The target is bacterial ribosome-binding factor A.

Target sequence: MPPDSRRPDRVAEAIREAVATFLAEGVKDPRVTGLVTVTGVDVTRDLRHARVFVSVMGSDAERAATMEGLASVAGYLRAKLGRVLRLRVTPELEFRFDASIAHAARIDTLLEQVRAGRKGTDGTDG

Starting minibinder: EDELRRLMQEFLSVLRRIRDEGIDPDERRKLIQEAKDRLREFFKRNGLSPVEFNDALFAVILLFAAQQ

This is the structural model for those sequences.
């Protein structure tokens, strides 16, 4: 059988979950001042590298500072991942800024909930 | 749910206030964290994952950007 072609995707999902947990707890680096969310994770086929795409709210200067702060904690997070995922080789993490709206389909339900409540129920919600 | 919608609208209101009122960086960080914590506690109480919380924060970012 060829190597499991879905293994990089499963690792990417695990990394996404770990990064989301880490961000939810609050990053302690003072350079991370704005709202940060993970939008995607790409893992190479050899599992040696992972690019973690993030959306960052703020000015260009605040985004740059946030990306530096994330880079400074990347090694800590990689070590944590190695223990949790029990991988023979743990991917090196690189954070990248992502301006795209890659989650539109998954976010539509939340957006509809907020829009439906914006002016209230005047418009016969159902 | 209605509580999720309210919390996200409150979050948007905090972000607009920060944009409009010239709040210094330390107070801004505190206000964002407080709003984030309120939404996070809702997710925790309802057994929702950090990934789902992350998606809600992304929705806040998108909605805020769209309100220019």
């Amino acid at each position: 059988m060829p190597p499991d072609s879905r293994r990089p995707d499963r690792v990417a999902e695990a990394i996404r979950e770990a990064v989301a947990t880490f961000l939810a707890e609050g990053v302690k680096d003072p350079r991370v001042t704005g709202l940060v969310t993970v939008t995607g994770v790409d893992v190479t086929r050899d599992l040696r590298h992972a690019r973690v795409f993030v959306s960052v709210m703020g000015s260009d200067a605040e985004r740059a500072a946030t990306m530096e702060g994330l880079a400074s904690v990347a090694g800590y997070l990689r070590a944590k991942l190695g223990r949790v995922l029990r991988l023979r080789v743990t991917p090196e993490l690189e954070f990248r800024f992502d301006a795209s709206i890659a989650h539109a389909a998954r976010i539509d339900t939340l957006l509809e909930q907020v829009r439906a409540g914006r002016k209230g129920t005047d418009g016969t919600d159902g | 749910e209605d509580e999720l919608r309210r919390l996200m609208q409150e979050f948007l209101s905090v972000l607009r206030r920060i944009r409009d009122e010239g709040i210094d960086p330390d107070e801004r960080r505190k206000l964002i964290q407080e709003a984030k914590d309120r939404l996070r506690e809702f997710f925790k109480r309802n057994g929702l994952s950090p990934v789902e919380f992350n998606d809600a924060l992304f929705a806040v970012i998108l909605l805020f950007a769209a309100q220019q």

None of these binders has been made or tested, so every structure and every effect on binding is a prediction.

The first trial, Q9M+R29F+F53L, changes a residue in each of the binder's three helices. Q9 grazes the target's R118, R29 hydrogen-bonds to the backbone of target P30 and rests against T33, and F53 lies against target A24. Predicted affinity is about the same, so the starting design remains the baseline. M9 settles against R118, while F29 and L53 make only glancing contacts. Gains and losses may be cancelling out.

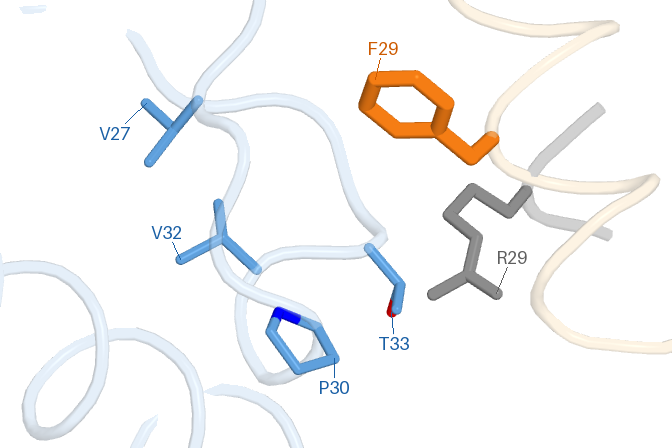
R29F near target V27, P30, V32 and T33, with the old side chain in gray, the new one in orange and target residues in blue. In every panel, a dashed line is a polar contact in that particular model; a bond that most other predictions lack is treated as absent in the text.

Trial 2 makes F53L alone, replacing the helix 3 ring that lies against target A24. The substitution is predicted to boost binding and becomes part of the baseline. The smaller leucine only brushes A24, binder R40 shifts its packing from target A24 to E25, and binder L57 loses touch with target T37. These contacts do not readily explain the gain.

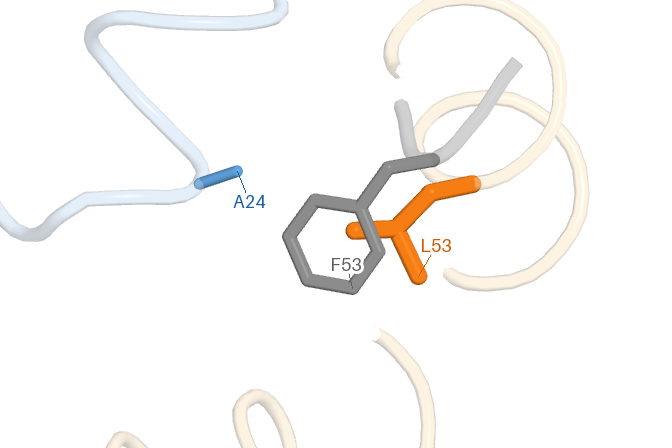
F53L beside target A24.

Farther along helix 3, trial 3 makes I61Q, where the isoleucine sits against the target's L35 and M57. Predicted affinity increases sharply, and this design is the new baseline. Glutamine keeps those contacts and adds hydrogen bonds to the target backbone at L35 and S55 and to the side chains of T37 and S55. An amide can both donate and accept hydrogen bonds, so it probably satisfies polar groups that isoleucine could only cover.

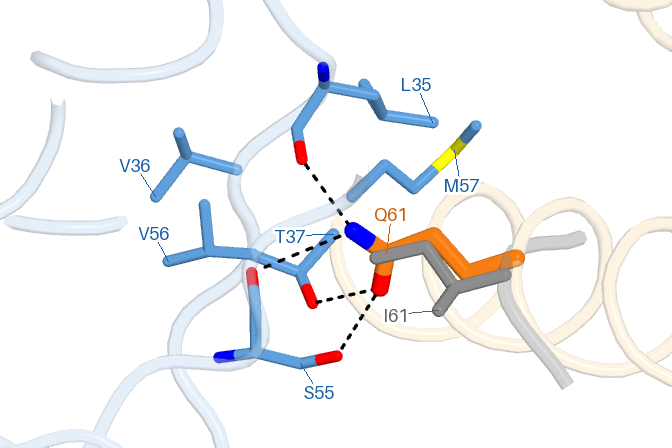
I61Q among target L35, T37, S55 and M57.

Trial 4 is R29K in helix 2, where the baseline's arginine leans on V32 and T33 in a target loop. Predicted binding hardly changes, and the substitution is set aside. Lysine keeps that packing and hydrogen-bonds to the loop's backbone at V27, K28, D29 and V32. Such bonds may do little more than replace those the same groups would make with water.

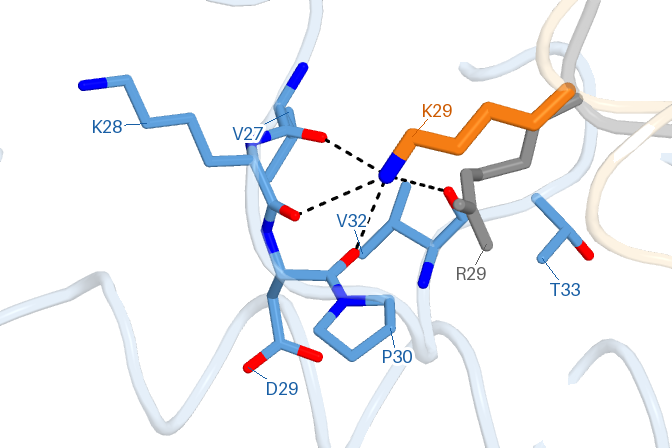
R29K by the target loop from V27 to T33.

In trial 5, F58S replaces a helix 3 ring that spans the target's T37, T39, S55 and H103. This is predicted to diminish binding, so the baseline keeps F58. Serine hydrogen-bonds to T37 and still touches H103, but no longer reaches T39 or S55. The new bond apparently cannot make up for the ring's broad coverage of the target's strands.

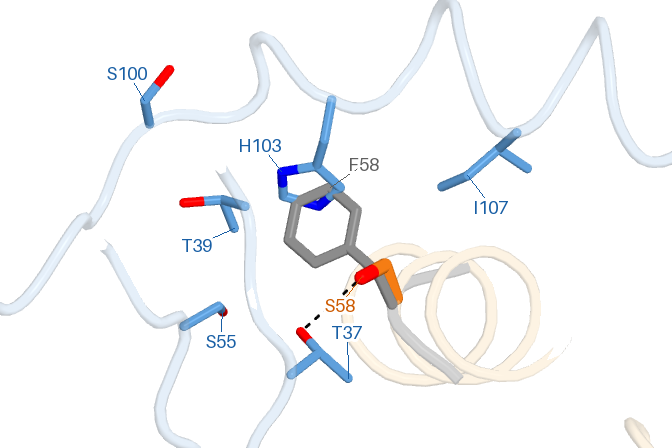
F58S with target T37, T39, S55 and H103.

Next door, trial 6 makes L57E, where the binder's leucine meets target L35. Predicted affinity decreases steeply, and L57 stays. The modelled binder no longer has a reliable placement on the target, so there are no new contacts to read. A likely cause is the cost of pulling a charged carboxylate out of water and setting it against a hydrophobic side chain.

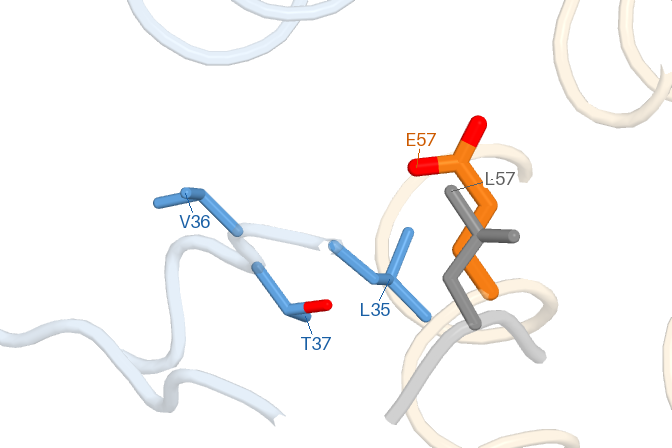
L57E near target L35, V36 and T37.

Trial 7 combines R29K+F42Y+Q67E. Binder R29 rests on target V32 and T33, while F42 in helix 2 and Q67 in helix 3 have no consistent contact with the target. Together the substitutions are predicted to boost binding, and all three enter the baseline. K29 touches T33 and hydrogen-bonds to the target backbone at V27, D29 and V32, while Y42 and E67 remain off the interface. Since R29K alone makes little difference, the others presumably contribute, but the contacts do not show how.

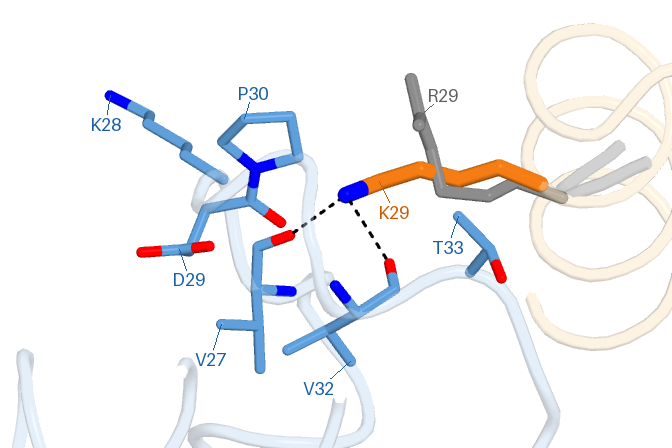
R29K with target V27, D29, V32 and T33.

Trial 8, N54S, alters a helix 3 asparagine that nestles against target A20, T37 and V38 and hydrogen-bonds to the V38 backbone. The result is a large decrease in predicted affinity, and the baseline stands. Serine preserves the hydrogen bond but loses the packing, and new contacts between binder helix 1 and target V114 do not compensate. The asparagine's close fit seems to matter beyond the bond it makes.

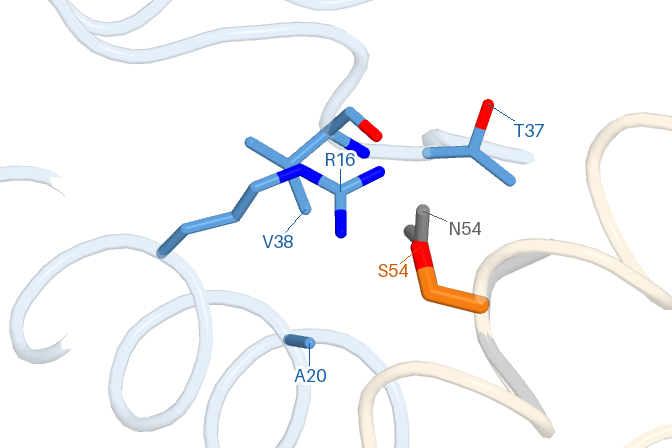
N54S near target A20, T37 and V38, with the old binder laid onto the new pose.

Trial 9 makes K36W in helix 2. The lysine lies along target L35 and hydrogen-bonds to the backbone of target L23. The substitution is predicted to diminish binding greatly and is dropped. Tryptophan touches target A24 instead, the binder shifts, and its K29 loses the backbone bonds to the target loop. The rigid, bulky ring probably cannot fit where the slender lysine does.

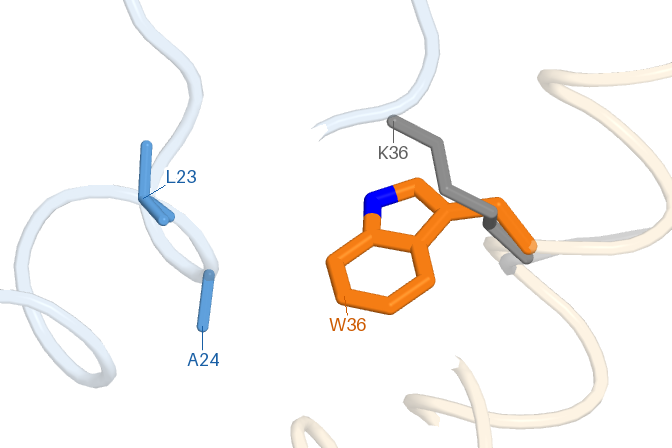
K36W beside target L23 and A24, with the old binder laid onto the new pose.

With F11W, trial 10 enlarges a helix 1 ring that also touches target L35. Predicted affinity decreases, so F11 is retained. Tryptophan still meets L35, but binder K36 moves its packing from L35 to target A24. Crowding is possible, though the contacts give no clear explanation.

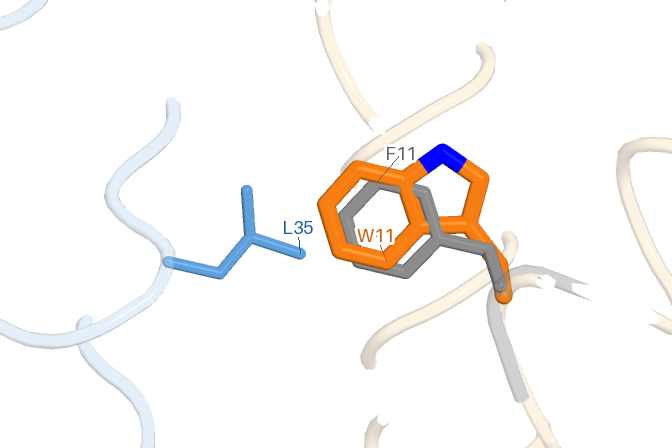
F11W next to target L35, with the old binder laid onto the new pose.

Trial 11 makes L57V+F58L+Q61T along helix 3. In the baseline, L57 touches target L35, F58 covers target T37, T39, S55 and I101, and Q61 hydrogen-bonds to target L35, T37 and S55. Predicted affinity decreases sharply, and none of the three is kept. V57 touches L35 and T37, L58 loses S55 and I101 while reaching target I107, and T61 retains only packing against L35. Losing the glutamine's hydrogen bonds is a plausible cause, but this trial cannot apportion the blame.

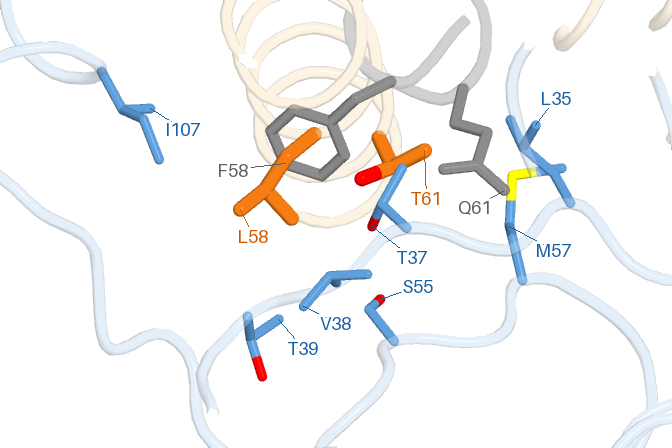
F58L+Q61T with target L35, T37, T39, S55, M57 and I107.

In trial 12, R40W replaces a helix 2 arginine that lies against target A24 and E25 and hydrogen-bonds to the A24 backbone. Binding is predicted to stay about level, and the baseline is unchanged. Tryptophan finds no lasting contact with the target, while binder K29 engages the target loop a little more. The arginine's contacts appear dispensable or easily offset.

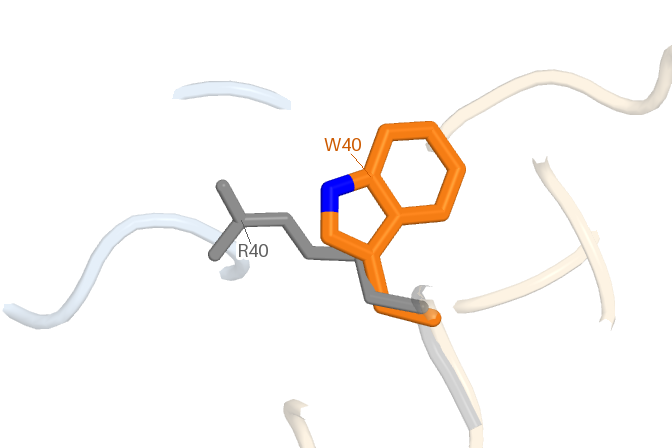
R40W with the old binder laid onto the new pose and no target residue close enough to draw.

Trial 13 tries N54T, returning to the binder asparagine that fits against target A20, T37 and V38. This is predicted to diminish binding severely, so N54 remains. Threonine touches only V38 and lacks the backbone hydrogen bond, and the salt bridge from binder D55 to target R16 also disappears. Like serine, threonine probably lacks the reach to fill this site.

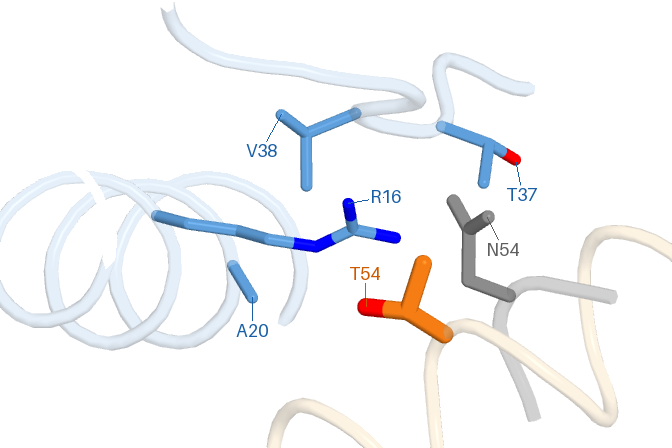
N54T among target R16, A20, T37 and V38.

Trial 14 is R28W+Q61D+F64N. Binder R28, in helix 2, forms a salt bridge with target E62 and a hydrogen bond to T33. Q61 bonds to target L35, T37 and S55, and F64, in helix 3, rests on target M57. A large decrease in predicted affinity leaves the baseline as it is, and no dependable bound arrangement emerges. Any of the substitutions could contribute: tryptophan cannot form the salt bridge, aspartate lacks glutamine's length and hydrogen-bond donor, and asparagine offers methionine little hydrophobic surface.

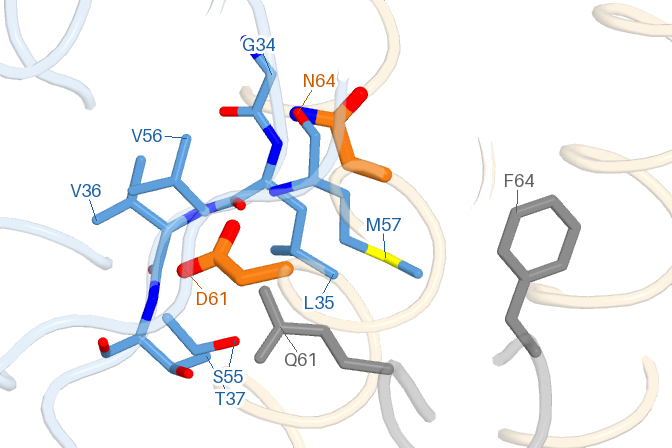
Q61D+F64N near target L35, T37, S55 and M57, with the variant laid onto the earlier design's pose.

Trial 15 makes V51W near the start of helix 3, where valine touches target E17. Predicted affinity decreases, and the baseline keeps its valine. Tryptophan reaches the target's R16, V38, H103 and R106, while binder D55 switches its salt bridge from R16 to R106. Despite its wider reach, the large ring may disturb a better arrangement around R16.

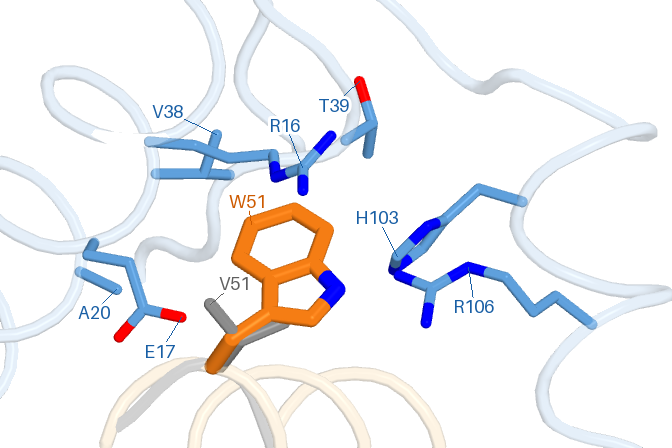
V51W with target R16, E17, V38, H103 and R106, and the old binder laid onto the new pose.

In trial 16, L57Y replaces the binder leucine that meets target L35. Predicted affinity is essentially unchanged, so the substitution is not carried forward. Tyrosine keeps the L35 contact and also reaches target A24. Set beside the glutamate result, this suggests that the position needs hydrophobic surface but has some latitude in size.

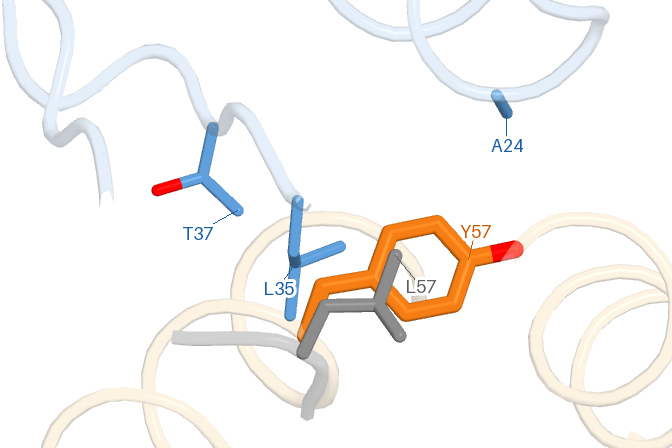
L57Y near target A24, L35 and T37.

The best design overall comes from trial 7 and carries R29K+F42Y+F53L+I61Q+Q67E. It is predicted to bind far better than the starting design, and its interface is modelled with confidence.

Final sequence: EDELRRLMQEFLSVLRRIRDEGIDPDERKKLIQEAKDRLREYFKRNGLSPVELNDALFAVQLLFAAEQ

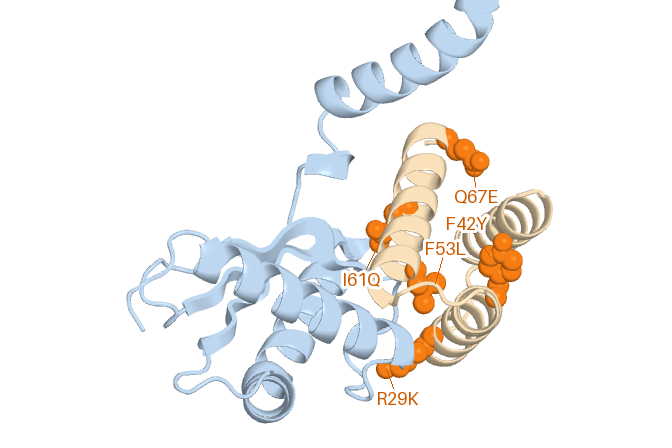
The final complex, with the target in pale blue, the binder in pale orange and the side chains that differ from the start as orange spheres.

The predictions favor a binder whose helix 3 meets the target's strands with a mix of amides and hydrophobic side chains. Glutamine at binder position 61 gives the largest gain, hydrogen-bonding to target L35, T37 and S55. Asparagine at 54 fits against target A20, T37 and V38 as neither serine nor threonine does. Between them, position 58 does best with phenylalanine, and 57 accepts leucine or tyrosine against target L35. Leucine is preferred to phenylalanine at 53, for reasons that remain unclear.

On the binder's other helices, the predictions favor phenylalanine at 11 and a slender lysine at 36, both touching target L35. Binder positions 29 and 40 are more tolerant, and K29, Y42 and E67 show a benefit only as a group. The changes to avoid are a negative charge at 57, smaller side chains at 54 or 58, tryptophan at 11, 36 or 51, and probably any loss of the amide at 61.